Engineer: What is the target?

Analyst: A corrinoid adenosyltransferase from Bacillota, possibly a single domain of it.

Engineer: Where does the 68-residue minibinder sit? These are the sequences.

Target: MKITTKTGDQGSTDVRNQRLEKDHPLIGTLGLIDEVMASFIYAQANYPEKLDEFKDRVQELVLMSAIVAGYKTIDAFKQELITNLETTIDAVQHLDLDWYYPFNDVYRATLNVLRTQVRKMERSIIATFKETTDYPIIRIYVNRLSDYIFALMNKV

Starting binder: SDEDIDILVRIAIYMAVFDEPDEAADFLIDFTREYLGPEAAEEAADRLLERYGDRVSPELKEAIRERM

Predicted structure:
């Protein structure tokens, strides 16, 4: 009876630990989004004529950060953001695309680094959605984002 | 942590560029206070104003000060 009311202490400890882990992973995910935005900017700054569209990607990631943090509603994240990525992906679907390592090709090497960072960010977002609100449209967007970068690596 | 505060400051600055300064200030102060505590929220505000004050809009700075 009173030993079972000490269950509240045990439960409080568990809840506190769960909240700390949940809250900490959310900030970690915001940090990965920040890192990916920095990498998009780095790529755009080095290749401004080829990658001017990366300004739009950064704006989309800022919106995503605000939604993930709970300071914008999901309604602001429009389907067109996904469709725009898919247009680029679809442009190279007819090619026989092989994975390759872009040695001596700083442009594609830069994009490849970004692609791997986007995939790391995607994993963090998926893990965060297990502990918070799940947004399927964001899951789709971040999944397409790495494919979009891979498609850019394979354009002439 | 100190790195966590830097992350939140950078995101708030990006939000102010692409969105409303009031929403960016709400994020910086209220999110930091909720997840890292009131001392971290005060540090986040001070850090933004001290390190980035010359590079951000007067509207963002005022919105931050109003919430301190």
């Amino acid at each position: 009876m009173k030993i079972t009311t000490k269950t509240g202490d045990q439960g409080s400890t568990d809840v506190r630990n769960q909240r700390l882990e949940k809250d900490h992973p959310l900030i970690g995910t915001l940090g990965l989004i920040d890192e990916v935005m920095a990498s998009f900017i780095y790529a755009q700054a080095n290749y401004p004529e080829k990658l001017d569209e990366f300004k739009d990607r950064v704006q989309e990631l800022v919106l995503m950060s605000a939604i993930v943090a709970g300071y914008k509603t999901i309604d602001a994240f429009k389907q067109e953001l996904i469709t725009n990525l898919e247009t680029t992906i679809d442009a190279v679907q007819h090619l026989d695309l092989d994975w390759y390592y872009p040695f001596n090709d700083v442009y594609r090497a830069t994009l490849n680094v970004l692609r791997t960072q986007v995939r790391k960010m995607e994993r963090s977002i998926i893990a965060t959605f297990k502990e918070t609100t799940d947004y399927p449209i964001i899951r789709i967007y971040v999944n397409r984002l790495s494919d979009y970068i891979f498609a850019l690596m394979n354009k002439v | 942590s100190d790195e966590d505060i830097d992350i939140l400051v950078r995101i708030a600055i990006y939000m102010a560029v692409f969105d409303e300064p009031d929403e960016a200030a709400d994020f910086l102060i209220d999110f930091t206070r909720e997840y890292l505590g009131p001392e971290a929220a005060e540090e986040a505000a001070d850090r933004l104003l001290e390190r980035y004050g010359d590079r951000v809009s007067p509207e963002l700075k005022e919105a931050i000060r109003e919430r301190m």

Analyst: Its first two helices lie on a mostly helical target surface, with hydrophobic L26, I27, L30, M37, I41, V62, A66 and A69, acidic D34, and a loop carrying Y71 and K72. All structures and binding changes here are computed predictions, not measurements.

Engineer: What does the first step, R10->P in helix 1, do?

Analyst: It is predicted to be very damaging. Binder R10 forms a salt bridge with target D34, whereas the variant has no reliable pose. Proline removes the charge and probably disrupts the helix.

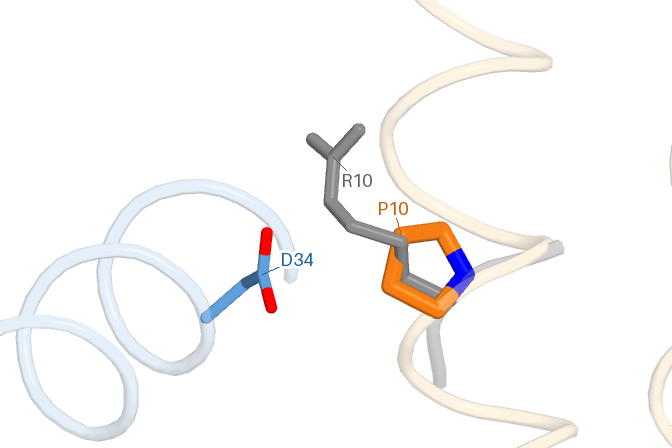
R10->P near target D34, with the old side chain gray, the new one orange and target residues blue. Here and below, any dashes link polar atoms that lie close in one sampled model; the description keeps to bonds found in a majority of the models.

Engineer: And D30->L in helix 2?

Analyst: That is predicted to be tolerated. Leucine rests against target Y71, which aspartate only grazes, but the added contact brings no clear gain, so D30 stays.

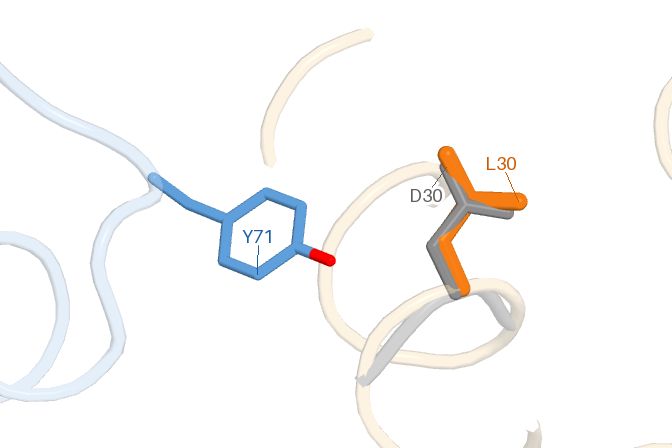
D30->L beside target Y71, with the old binder overlaid on the new pose.

Engineer: What about L8->D/M15->D/D30->P?

Analyst: The trio scores far below the starting design, and no convincing pose emerges. Originally, binder M15 sits against target A66, while L8 brushes target L30. Charges facing hydrophobic surface or a proline in helix 2 could each be responsible.

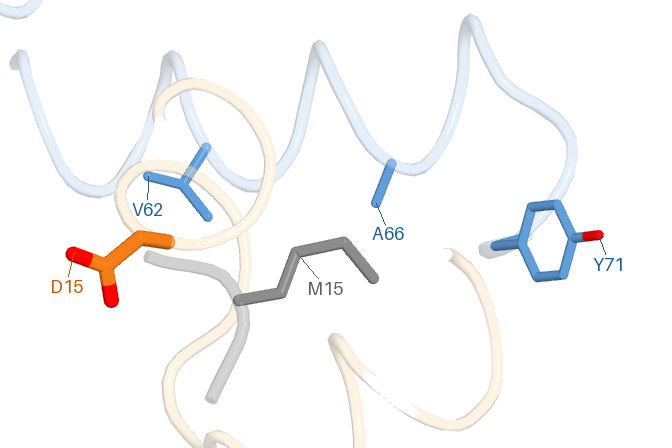
M15->D near target V62, A66 and Y71, with the variant overlaid on the earlier pose.

Engineer: How does F27->I in helix 2 fare?

Analyst: It is predicted to weaken binding. The phenylalanine spans target L30, A69 and Y71; isoleucine keeps only Y71, suggesting it lacks the reach. The salt bridge to target K72 also passes from binder D19 to E20.

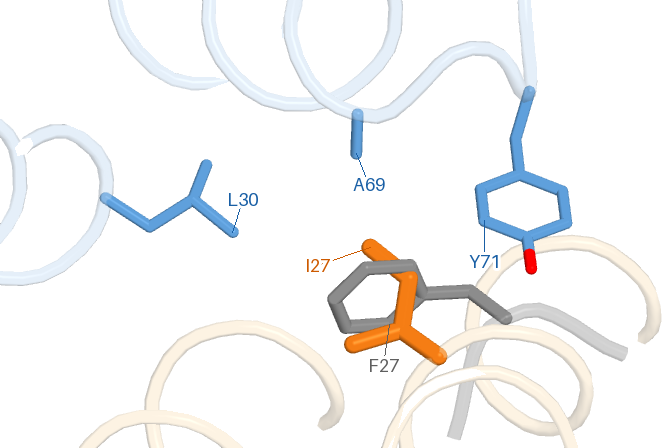
F27->I with target L30, A69 and Y71.

Engineer: Next is L8->Q/I11->Y/D26->E.

Analyst: This is predicted to destabilize the complex severely, leaving its arrangement uncertain. In the starting design, binder I11 meets target L30 and binder D26 meets target Y71. Tyrosine may crowd the interface, but its effect cannot be separated from the others.

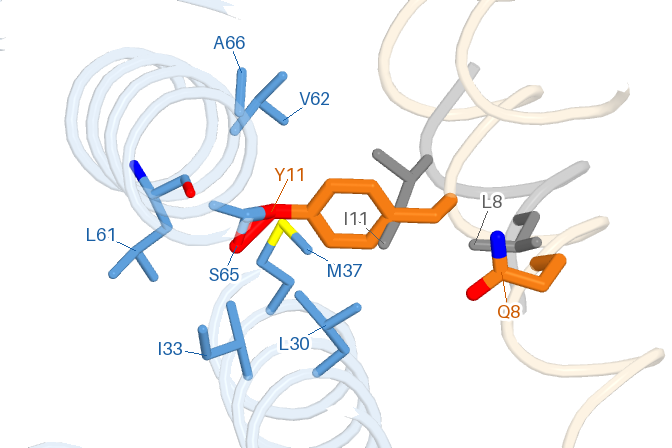
I11->Y and L8->Q near target L30, M37, V62 and A66.

Engineer: What happens with R10->Q/F18->Y/D19->N, all in helix 1?

Analyst: They score about level with the start and are left behind. Q10 still touches target D34, and Y18 adds target V58 to the ring's contacts with Q59 and V62. Binder I11 shifts from target L30 to D34. The salt bridges from positions 10 and 19 disappear, so they may be dispensable, or other changes may compensate.

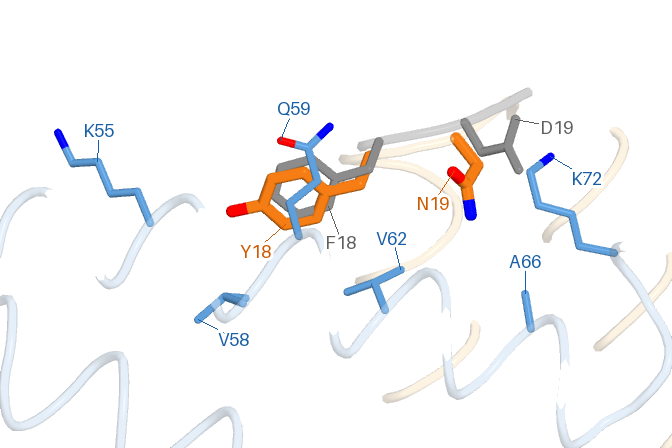
F18->Y and D19->N near target V58, Q59, V62 and K72.

Engineer: And D4->E, early in helix 1?

Analyst: Predicted binding is essentially unchanged, so D4 stays. Glutamate keeps the contact with target I27 and hydrogen-bonds to the backbone of target H24, but approaches the like-charged target D23. Those effects may cancel.

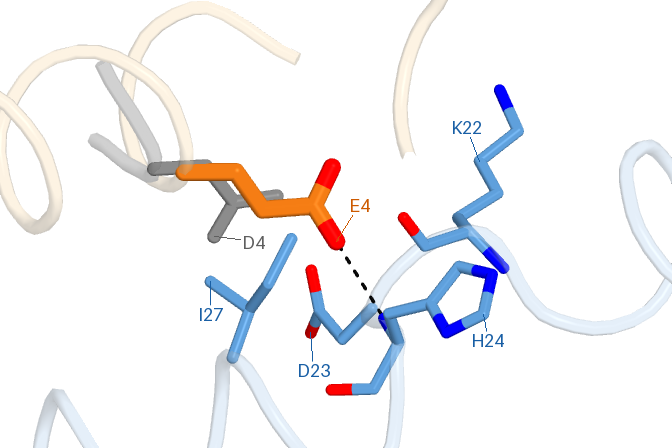
D4->E near target D23, H24 and I27.

Engineer: What does Y35->F do in helix 2?

Analyst: It is predicted to be tolerated, without displacing the starting design. The ring still lies against target L26 and now meets target D23, so the hydroxyl seems unnecessary.

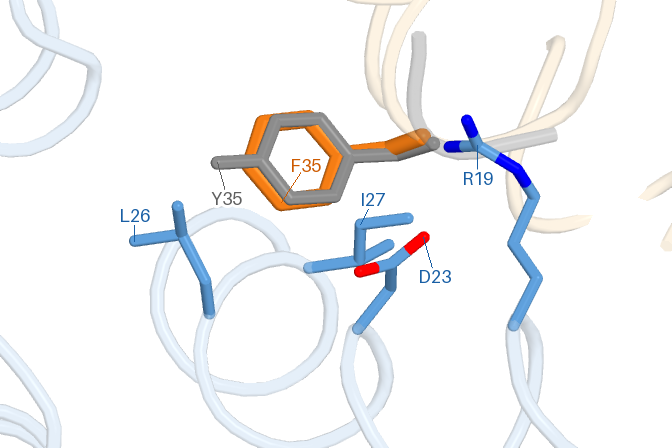
Y35->F near target D23, L26 and I27.

Engineer: Back in helix 1, Y14->E?

Analyst: This scores below the start. Tyrosine covers target M37, I41 and V62, while glutamate retains only V62, and binder F27 loses target L30. A smaller, charged side chain probably suits this hydrophobic patch poorly.

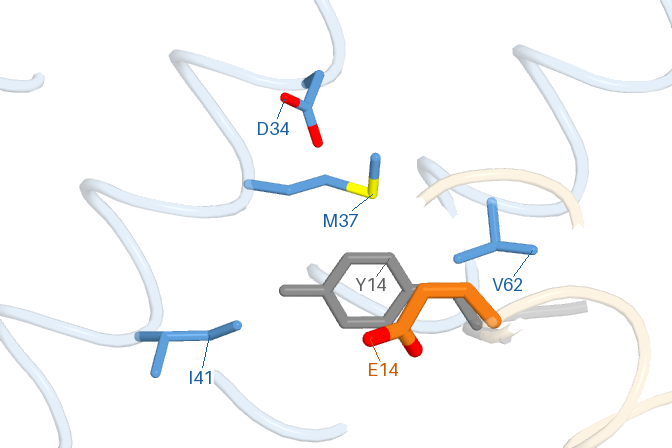
Y14->E with target D34, M37, I41 and V62.

Engineer: How about E23->L/D30->E/F31->W in helix 2?

Analyst: The combination is predicted to be damaging. Binder L23 trades a salt bridge with target K72 for packing against Y71 and K72, and E30 only skims Y71. W31 keeps the phenylalanine's contacts and adds a hydrogen bond to target A69's backbone, but binder F27 loses Y71. The bigger ring might displace its neighbor, though no change is isolated.

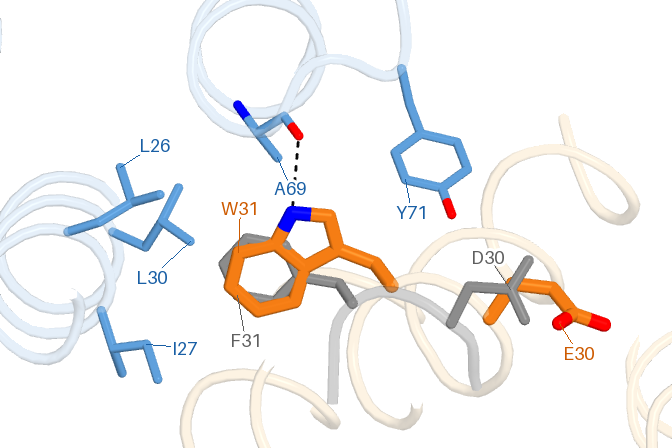
F31->W and D30->E near target L26, I27, L30, A69 and Y71.

Engineer: And E23->I?

Analyst: It is predicted to strengthen binding greatly and becomes the best design so far. Isoleucine gives up the salt bridge to target K72 and settles against Y71. Covering that ring may be worth more than an exposed charge pair. Leucine makes a similar contact in the previous step, where its companions may mask a benefit.

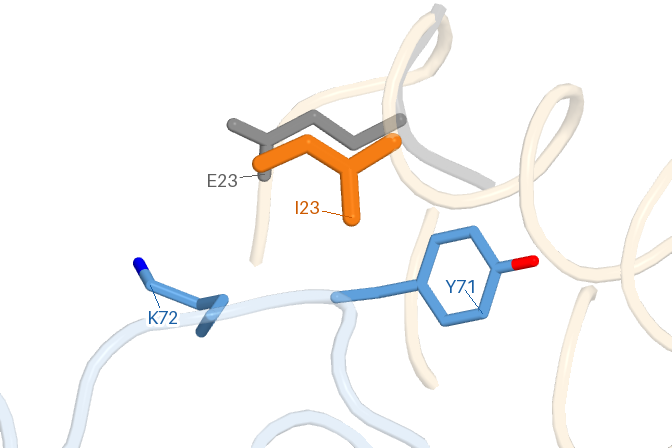
E23->I beside target Y71 and K72.

Engineer: On that background, what does D4->E/D19->I/E34->R do?

Analyst: The set is predicted to be advantageous, and all three carry forward. Binder I19 loses the salt bridge but lies against target V62 and K72, whose long carbon chain can accept hydrophobic packing. Binder E4 remains near target D23 and I27, binder R34 makes no lasting contact, and I23 leaves Y71. I19 is a plausible source of the gain, but is never tried alone.

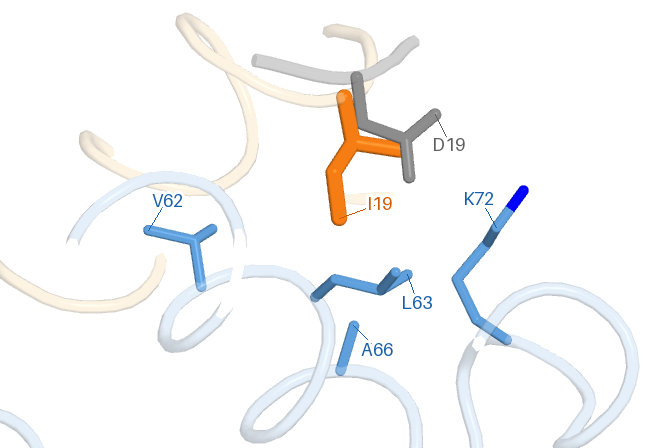
D19->I near target V62, L63, A66 and K72.

Engineer: What about D30->E by itself?

Analyst: It scores much like the best design so far and is not kept. Either acid makes only glancing contact with target Y71.

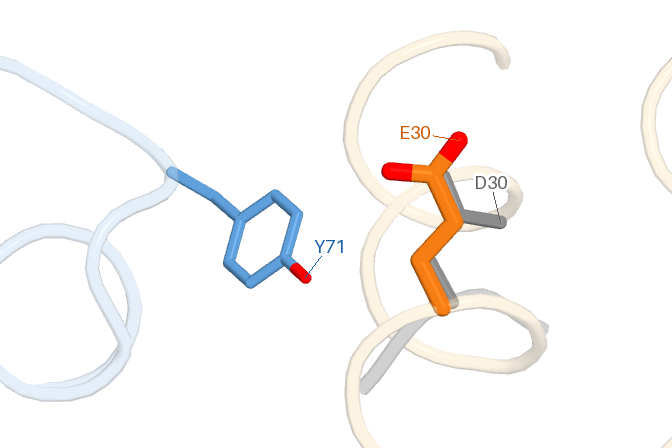
D30->E beside target Y71.

Engineer: Then Y14->V/I23->D/R47->Y?

Analyst: Together they are predicted to weaken binding sharply. Valine keeps target V62 but loses M37 and I41. Binder D23 replaces packing on target K72 with a salt bridge, and I19 loses K72 too. Position 47, in helix 3, has no stable target contact either way. The loss fits earlier results at 14 and 23, though their shares are unknown.

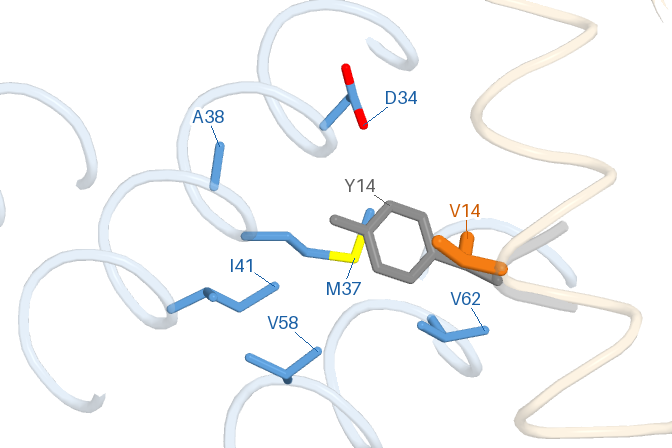
Y14->V near target M37, I41 and V62.

Engineer: What does E62->Q do in helix 4?

Analyst: Its predicted effect is neutral, and E62 stays. Neither side chain engages the target consistently.

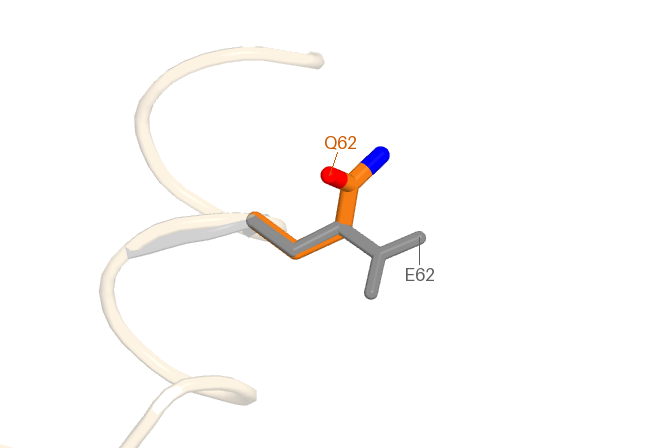
E62->Q, with the old binder overlaid on the new pose and no target residue close enough to draw.

Engineer: And M15->G in helix 1?

Analyst: It scores far below the best design so far. Methionine rests on target A66, whereas glycine hardly reaches target V62. It probably leaves a gap and may loosen the helix too.

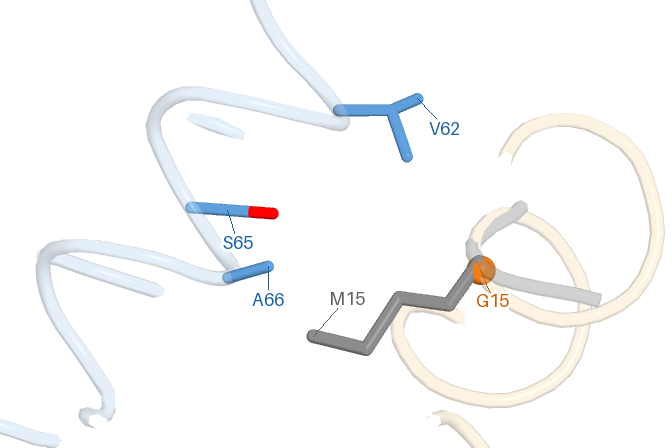
M15->G near target V62, S65 and A66.

Engineer: Which design is best overall?

Analyst: The one carrying D4->E/D19->I/E23->I/E34->R, which scores far above the start and has a confidently predicted interface.

Final binder: SDEEIDILVRIAIYMAVFIEPDIAADFLIDFTRRYLGPEAAEEAADRLLERYGDRVSPELKEAIRERM

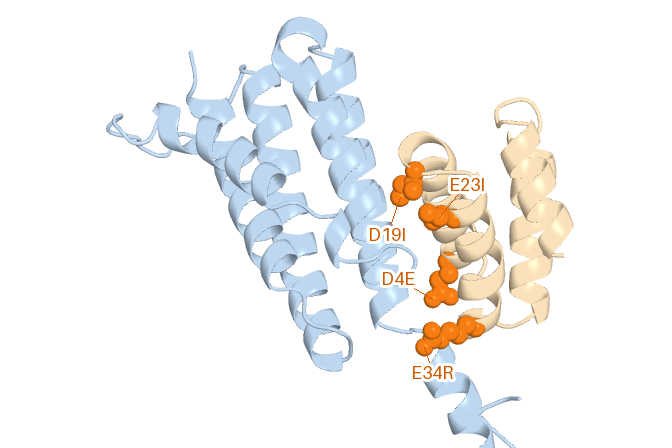
The final complex, with the target pale blue, the binder pale orange and changed side chains as orange spheres.

Engineer: So what does this target want from a binder?

Analyst: The predictions favor broad hydrophobic coverage. On the binder, that means a large aromatic at 14 against target M37, I41 and V62, methionine at 15 against target A66, and phenylalanine at 27 across target L30, A69 and Y71. Binder F18 and F31 also stay in the interface, with F31 hydrogen-bonding through the backbone to target Y71, though neither is changed alone.

Near target Y71 and K72, the predictions favor isoleucine over an acid at binder position 23 and, less certainly, at 19. Binder positions 4, 30, 35 and 62 accept the single changes tried. The predictions argue against proline in the interface helices, smaller side chains at 14, 15 or 27, and charges facing the hydrophobic patches.